A tryptophan sits among the strands of the site studied here, on a bacterial peroxiredoxin, sharing the surface with small hydrophobic side chains and several acidic ones. We follow a helical minibinder of 93 residues through rounds of replacements. Every structure, and every gain, loss or tie in binding, is a computational estimate rather than a measurement.

The target sequence is: MRKKKIIDGNKVSLQGIIVPADWDHKGNVVAYTLSTFDEKEYRIDPESENPSVVKFIGEKVFINGILIKKEHKSYLFVDTIWSF

The binder starts as: MSEEERRARRRLRVLERAVEEVKGSRSLEEIARRLERAAEEMGVRASPPPSLRGNPKNFILYYIYRIRAYSARFPEADRLGEELLAIVEEKLR

Backbone model:
Amino acid sequence: MRKKKIIDGNKVSLQGIIVPADWDHKGNVVAYTLSTFDEKEYRIDPESENPSVVKFIGEKVFINGILIKKEHKSYLFVDTIWSF
Amino acid sequence: MSEEERRARRRLRVLERAVEEVKGSRSLEEIARRLERAAEEMGVRASPPPSLRGNPKNFILYYIYRIRAYSARFPEADRLGEELLAIVEEKLR
């Protein structure tokens, strides 16, 4: 039996480049942003970062996802991602 | 000339200069400074965390991908942004 996790937020389709956004004190990347072609930045929800997001760093990507609000910040939860 | 055309031409000039400056750079610190300048002139407002100071490789990565994204808005700039990214990646190897 398959259960679908329901994410409360607005569905979006965005295009841009996945970029590093933050580092820990050891210099490891700990956060990513989608920097869109219309010059906006969307912080990637850590729960949706999995290896598929990281492997696209620096490439043009199309993302279908959900904008969710956590503690006064907006995050992009990535549903699908592909390069083009 | 429209505002979008002025933005595109400015980004083209900034990227042309950045390609030449990065090609001629002799250290990661020079590359980092030249990319920071280019990003600022292209309108990138995000700033790296202060913790990146003294780590030129991560500083370079912070700016180069954002430059790549901003360059992709305009076709002519897109090709130069792609070229700049490739040059930077080679220098980081």
């Amino acid at each position: 039996m398959r259960k679908k996790k329901i994410i409360d937020g607005n569905k979006v389709s965005l295009q841009g480049i996945i970029v590093p956004a933050d580092w820990d004190h050891k210099g490891n990347v700990v956060a990513y942003t989608l920097s869109t072609f219309d010059e906006k930045e969307y912080r990637i929800d850590p729960e949706s970062e999995n290896p598929s997001v990281v492997k696209f760093i620096g490439e043009k990507v199309f993302i279908n996802g959900i904008l969710i609000k956590k503690e006064h910040k907006s995050y992009l939860f990535v549903d699908t991602i592909w390069s083009f | 000339m429209s505002e979008e055309e002025r933005r595109a031409r400015r980004r083209l000039r900034v990227l042309e200069r950045a390609v030449e400056e990065v090609k001629g750079s002799r250290s990661l610190e020079e590359i980092a400074r030249r990319l920071e300048r280019a990003a600022e002139e292209m309108g990138v407002r995000a700033s790296p965390p202060p913790s990146l100071r003294g780590n030129p490789k991560n500083f370079i990565l912070y700016y180069i991908y954002r430059i790549r994204a901003y360059s992709a808005r305009f076709p002519e700039a897109d090709r130069l942004g792609e070229e700049l990214l490739a040059i930077v990646e080679e220098k980081l190897r």

The binder's third helix lies across the target's Ile17, Val19 and Pro20. That helix and a binder loop meet the tryptophan, Trp23, while binder arginines pair with the target's Glu39 and Glu41. Replacements are always in the binder, and each round is compared with the parent sequence, meaning the best design so far.

Round 1 makes K23A, at a lysine in the first helix with no steady target contact. With this replacement, binding is predicted to weaken, so the parent sequence stays. The alanine makes no contact either, but binder Arg7 and Arg11 lose their salt bridges to target Glu39. The effect may be indirect, through the placement of their helix.

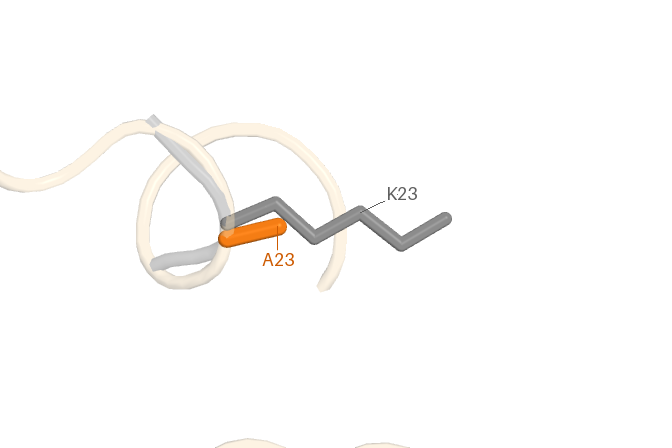
K23A, with the old binder laid onto the new pose and no target residue near enough to draw; close-ups show old side chains in gray, new ones in orange and target residues in blue. The close-ups each come from a single predicted structure, whose polar contacts are dashed; some don't hold up in repeat predictions, and the text doesn't count them.

Round 2 tries A46K, at a loop alanine that grazes target Glu41. Predicted affinity stays about level, and the variant is set aside. The lysine forms a salt bridge with Glu41, but the pairing may only just repay the cost of shedding water and restraining a flexible side chain.

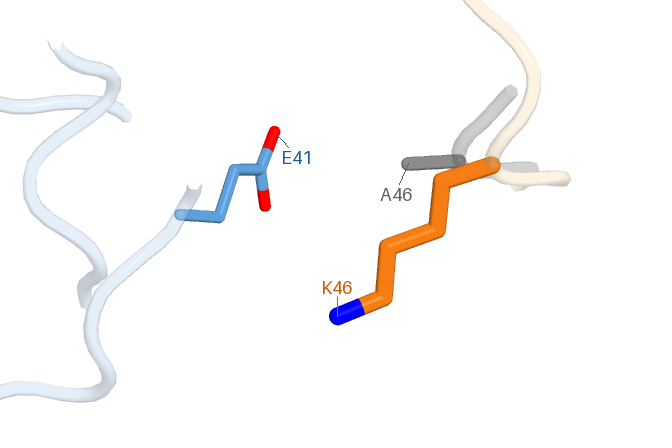
A46K beside target Glu41.

Round 3 combines P49R+Y65F+R68V+Y70W. On the target, the proline rests against Trp23, the first tyrosine covers Val19, Pro20, Ile57 and Gly58, the arginine lies on Ile17, and the second tyrosine meets Glu39. The modelled complex appears far less stable and is dropped. Binder Arg49 leaves Trp23, Phe65 loses Ile57 and Val68 hardly reaches Ile17, although Trp70 still meets Glu39. Thinner packing is a plausible cause, but no single replacement can be blamed.

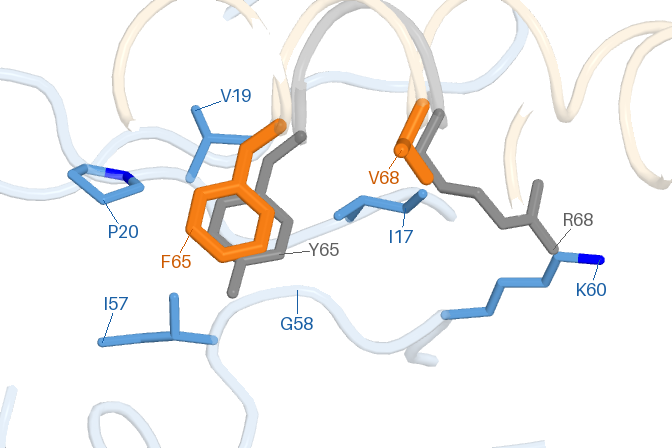
Y65F and R68V with target Ile17, Val19, Pro20, Ile57, Gly58 and Lys60.

Round 4 makes Y62F, at a third-helix tyrosine lying against target Trp23. Contact with the target is predicted to strengthen, and this becomes the parent sequence. The phenylalanine keeps the packing, and binder Pro49 now also reaches target Asp22. Only a hydroxyl has gone, suggesting that this spot prefers a plain hydrophobic ring.

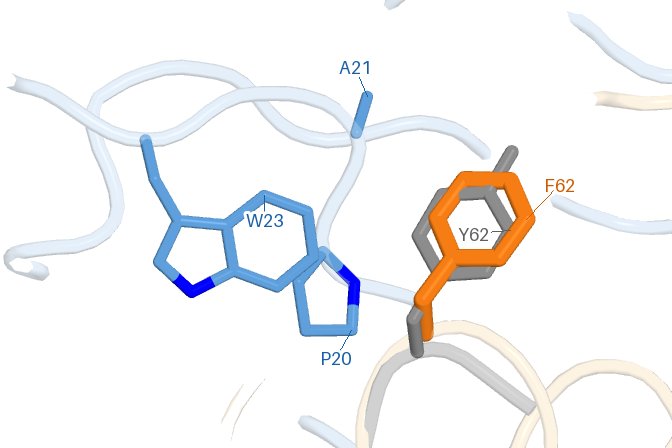
Y62F with target Pro20, Ala21 and Trp23.

Round 5 tries N58Q, where the third-helix asparagine now both packs against and hydrogen-bonds to target Trp23. Predicted affinity falls, so the parent sequence stands. Glutamine keeps both interactions, while binder Pro49 loses target Asp22. The longer side chain may nudge the loop in this setting, though the contacts explain little.

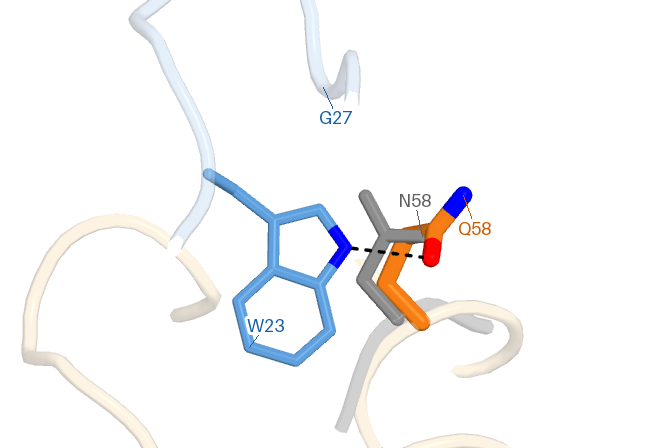
N58Q with target Trp23 and Gly27.

Round 6 brings R11L+A46E+S51I+D78S. The arginine and aspartate form salt bridges with target Glu39 and Lys60, the alanine grazes target Glu41, and the loop serine brushes target Asp22 and Trp23. The computed complex appears less stable and is discarded. Both bridges vanish, and binder Glu46 puts a negative charge beside Glu41. These costs probably outweigh the new packing of binder Ile51 on target Asp24 and His25.

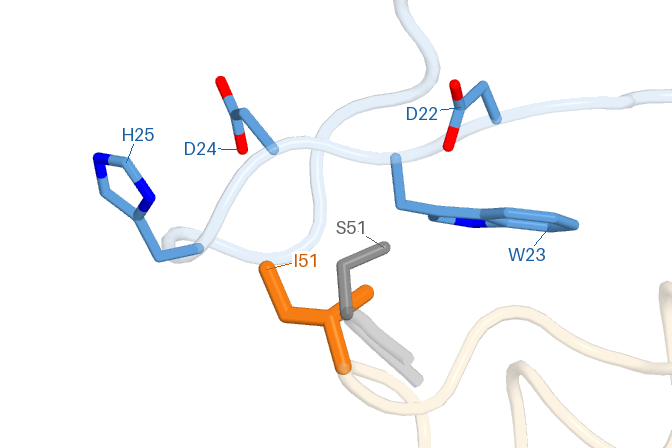
S51I with target Asp22, Trp23, Asp24 and His25.

Round 7 applies P50A+N58Q+Y70R. The loop proline has no steady target contact, the asparagine engages target Trp23, and the tyrosine lies against target Glu39. Binding is expected to weaken greatly, leaving the parent sequence in place. Binder Gln58 keeps the hydrogen bond but loses its packing, and Arg70 meets Glu39 without a salt bridge. Removing the proline might also loosen the loop beside Trp23.

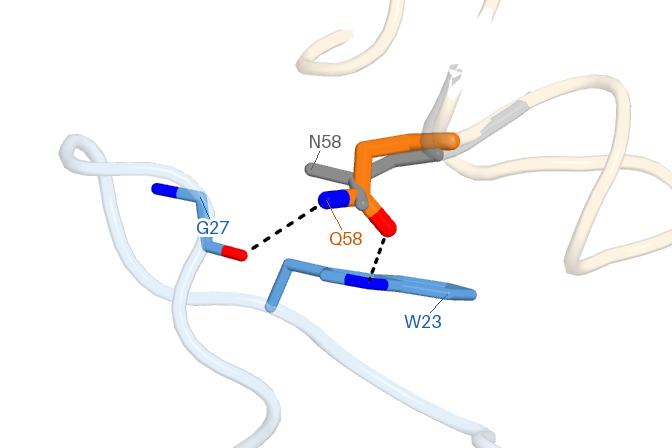
N58Q with target Trp23 and Gly27.

Round 8 tests R11N+R68K+Y70K. The first arginine pairs with target Glu39, the second lies on target Ile17 near Lys60, and the tyrosine packs against Glu39. Predicted affinity falls steeply, and nothing is kept. Binder Lys70 gains a salt bridge to Glu39 as position 11 loses one, and Lys68 trades Ile17 for a hydrogen bond to the backbone of target Gly58. Binder Ala69 and Asn58 also lose interactions, so the new polar contacts apparently fail to compensate.

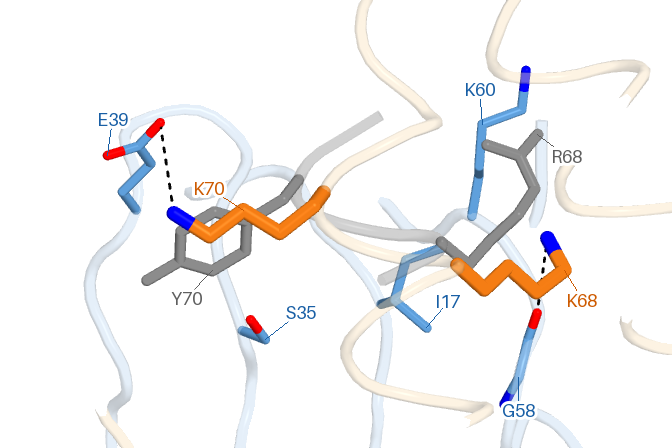
R68K and Y70K with target Ile17, Ser35, Glu39, Gly58 and Lys60.

Round 9 takes Y70R alone, replacing the tyrosine against target Glu39. The modelled complex appears less stable, and the tyrosine stays. Arginine packs there but forms no salt bridge, so in this background it may bring a charge to the interface without pairing it well.

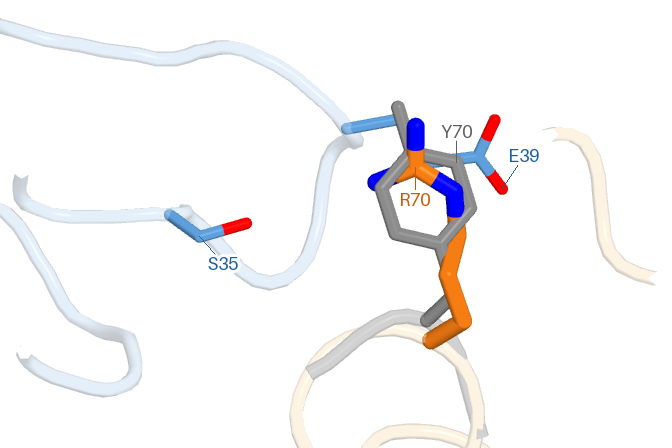
Y70R with target Ser35 and Glu39.

Round 10 makes R66G. This third-helix arginine packs on target Val19, hydrogen-bonds to the backbone of Pro20 and pairs with Glu41. Contact with the target is predicted to weaken, and the variant is dropped. Glycine makes none of these interactions and the binder shifts, gaining contacts through its Ala72 and Arg73 while losing others. The arginine probably helps fix the pose.

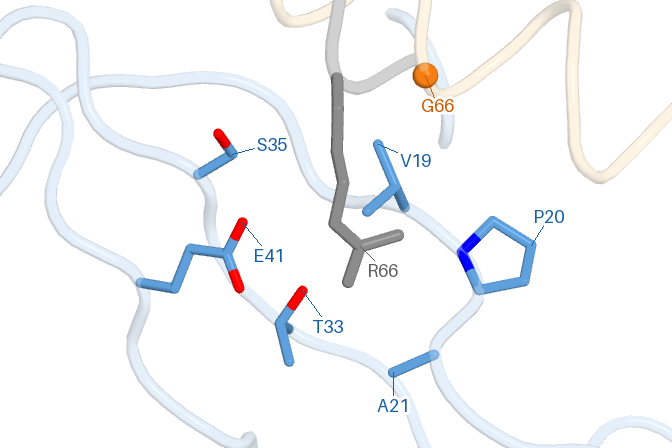
R66G with target Val19, Pro20, Ser35 and Glu41.

Round 11 combines P49K+N58Y+A69K+D78Q. On the target, the proline meets Asp22 and Trp23, the asparagine engages Trp23, the alanine fits against Ile17 and Ser35, and the aspartate pairs with Lys60. Predicted affinity falls sharply, so the parent sequence holds. The binder's placement is too uncertain to read contacts from. A lysine crowding the alanine's space is one possible cause among several.

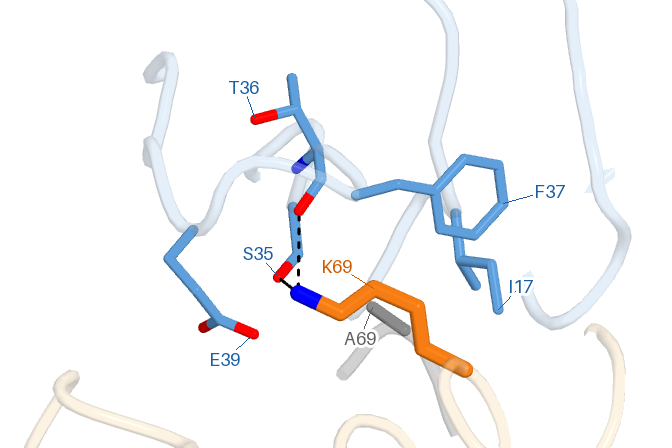
A69K with target Ile17, Ser35, Phe37 and Glu39.

Round 12 tries R66F+R68Q+A72M+L85F. Binder Arg66 spans target Val19, Pro20 and Glu41, while the other three touch target Ile17, Phe37 and, faintly, Gly58. The computed complex appears about as stable as before and is not adopted. The binder sits differently, with its Phe66 on target Pro20, Ile57 and Gly58 and the other new residues making no steady contact. The tie therefore says little about how these side chains suit the original pose.

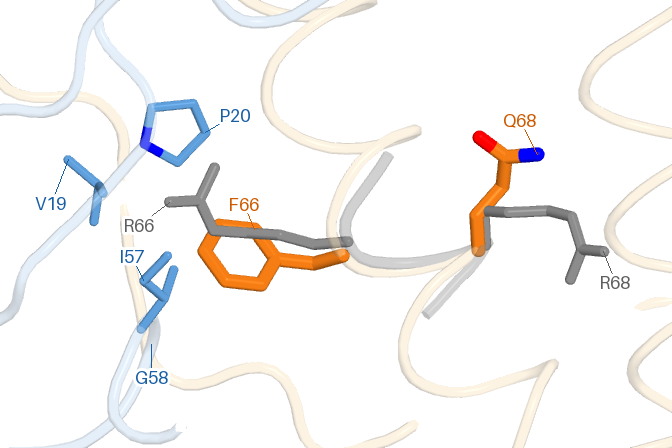
R66F and R68Q, with the old binder laid onto the new pose, beside target Val19, Pro20, Ile57 and Gly58.

Round 13 applies Y65M+A69V+D78Y. The tyrosine covers the target patch around Val19 and Pro20, the alanine meets target Ile17 and Ser35, and the aspartate pairs with target Lys60. Binding is expected to weaken, and the set is discarded. Binder Met65 covers less, Val69 adds target Phe37, and Tyr78 merely packs on Lys60. The lost salt bridge may matter, as may binder Arg66 leaving Val19.

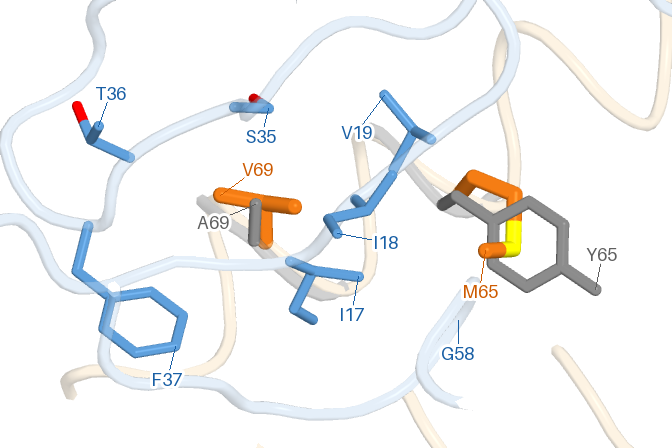
Y65M and A69V with target Ile17, Val19, Ser35, Phe37 and Gly58.

Round 14 tests S47R+L52A+Y70R. The loop serine has no steady target contact, the loop leucine rests on target Trp23, and the tyrosine meets target Glu39. Predicted affinity rises, and all three enter the parent sequence. Binder Arg47 stays off the target, Ala52 still touches Trp23, Ser51 joins it, and Arg70 now forms a salt bridge with Glu39. Since Y70R alone was predicted to hurt, its companions seem to matter, perhaps by letting the loop settle closer.

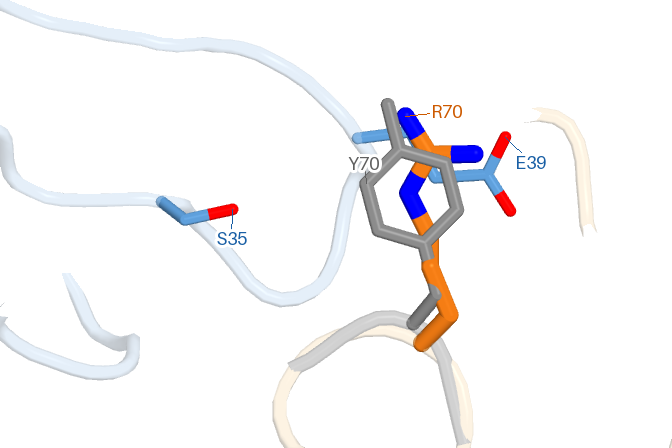
Y70R with target Ser35 and Glu39.

Round 15 makes A46T, at the alanine grazing target Glu41. The modelled complex appears about equally stable, so alanine stays. Threonine packs against Glu41 and hydrogen-bonds to it, possibly just replacing a bond that water would supply.

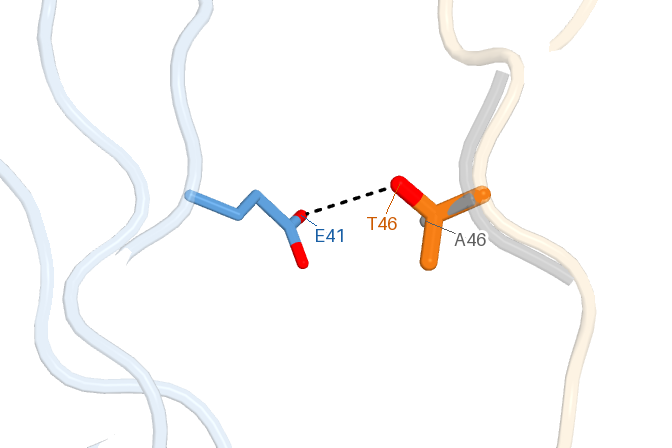
A46T beside target Glu41.

Round 16 brings A8G+N58Q+F59L+Y65G. The alanine and phenylalanine have no steady target contact, the asparagine engages target Trp23, and the tyrosine covers target Val19, Pro20, Ile57 and Gly58. Binding is predicted to strengthen, making this the parent sequence. Binder Gln58 keeps only its packing and Gly65 hardly touches the target, but Arg68 regains target Ile17, lost in round 14, and hydrogen-bonds to the Gly58 backbone. Removing the ring may let the helix settle differently, though no replacement here can be credited alone.

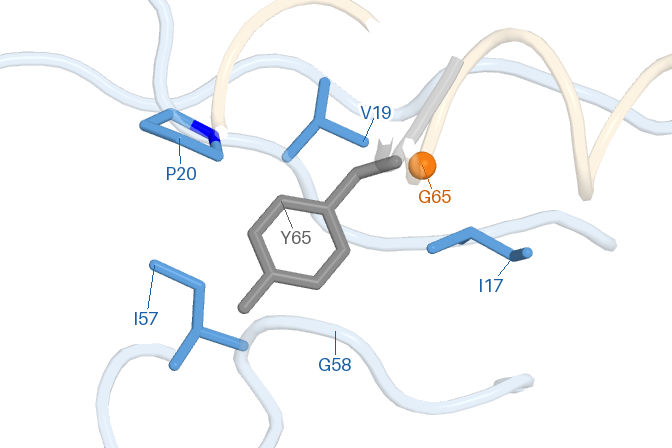
Y65G with target Ile17, Val19, Pro20, Ile57 and Gly58.

Round 17 tries A46S, again at the alanine near target Glu41. Predicted affinity stays about level, and the parent sequence is unchanged. Serine hydrogen-bonds to Glu41, but as with lysine and threonine, a polar contact here seems to add little.

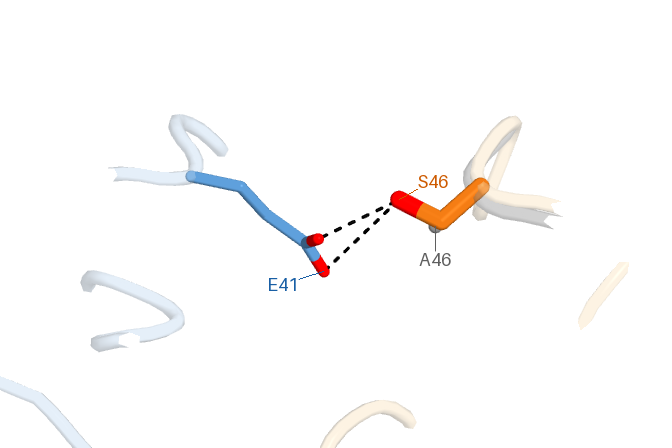
A46S beside target Glu41.

Round 18 combines A52L+G65N+R66E+E82D. On the target, the alanine touches Trp23, the glycine skims Ile17 and Val19, the arginine holds Val19, Pro20 and Glu41, and the fourth-helix glutamate brushes Lys60. The computed complex appears less stable and is dropped. Binder Leu52 keeps Trp23, Asn65 packs on Ile17 and Asp82 pairs with Lys60. Binder Glu66, however, swaps attraction to Glu41 for repulsion, a likely cost despite its new hydrogen bond to target Ser35.

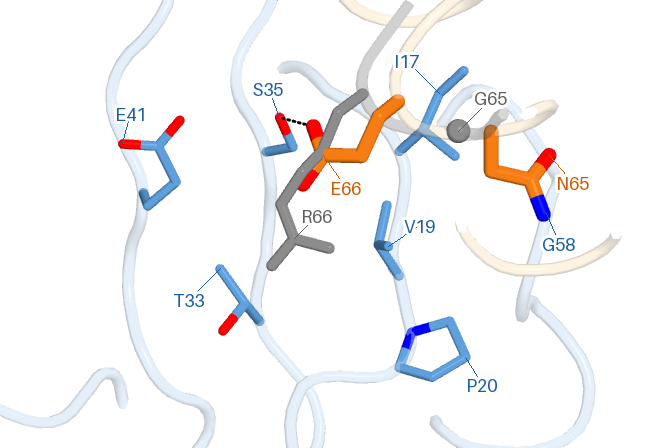
R66E and G65N with target Ile17, Val19, Pro20, Ser35 and Glu41.

Round 19 makes A72V, at a third-helix alanine against target Phe37. Contact with the target is expected to persist largely unchanged, so alanine stays. Valine packs on the same ring, suggesting room for a little more bulk but no reward for it.

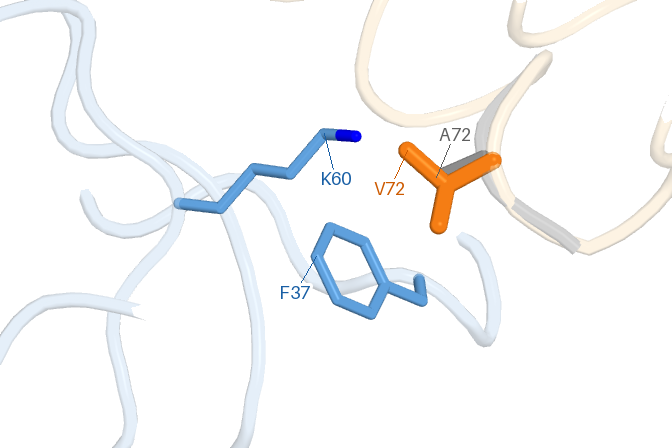
A72V with target Phe37 and Lys60.

The best design overall comes from round 16 and carries A8G+S47R+L52A+N58Q+F59L+Y62F+Y65G+Y70R. It is predicted to bind far better than the starting design, with a confidently modelled interface.

Its sequence is: MSEEERRGRRRLRVLERAVEEVKGSRSLEEIARRLERAAEEMGVRARPPPSARGNPKQLILFYIGRIRARSARFPEADRLGEELLAIVEEKLR

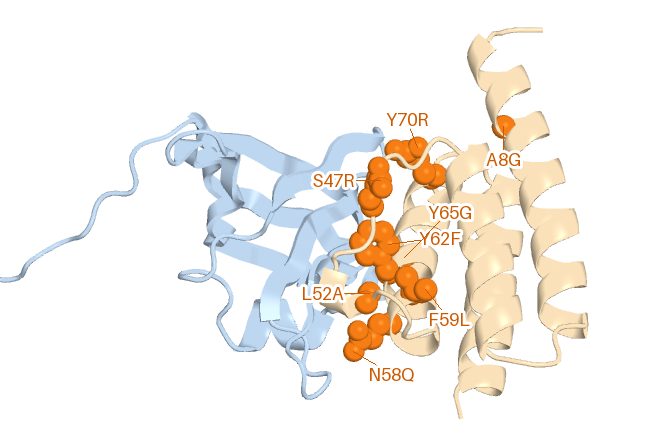
The whole final complex, with the target pale blue, the binder pale orange and side chains that differ from the start as orange spheres.

The predictions favor a binder that surrounds target Trp23 with a plain aromatic ring at position 62, supported by its own Pro49, Ser51, Ala52 and Gln58. Along the third helix, they favor arginine at 66 to span target Val19, Pro20 and Glu41, arginine at 68 to lie on Ile17, and small side chains at 69 and 72 against Ile17, Ser35 and Phe37. The best design also has complementary charges, with binder Arg7 and Arg11 pairing with target Glu39, and binder Asp78 with target Lys60. Gln58, Gly65 and Arg70 earn their places only in combination, and in the final model Arg70 simply packs on Glu39.

The same predictions argue against placing acidic side chains beside target Glu41, stripping the side chain from position 66, or giving up established salt bridges, although the charge evidence comes largely from grouped replacements. Extra polar contacts from position 46 bring no clear predicted gain.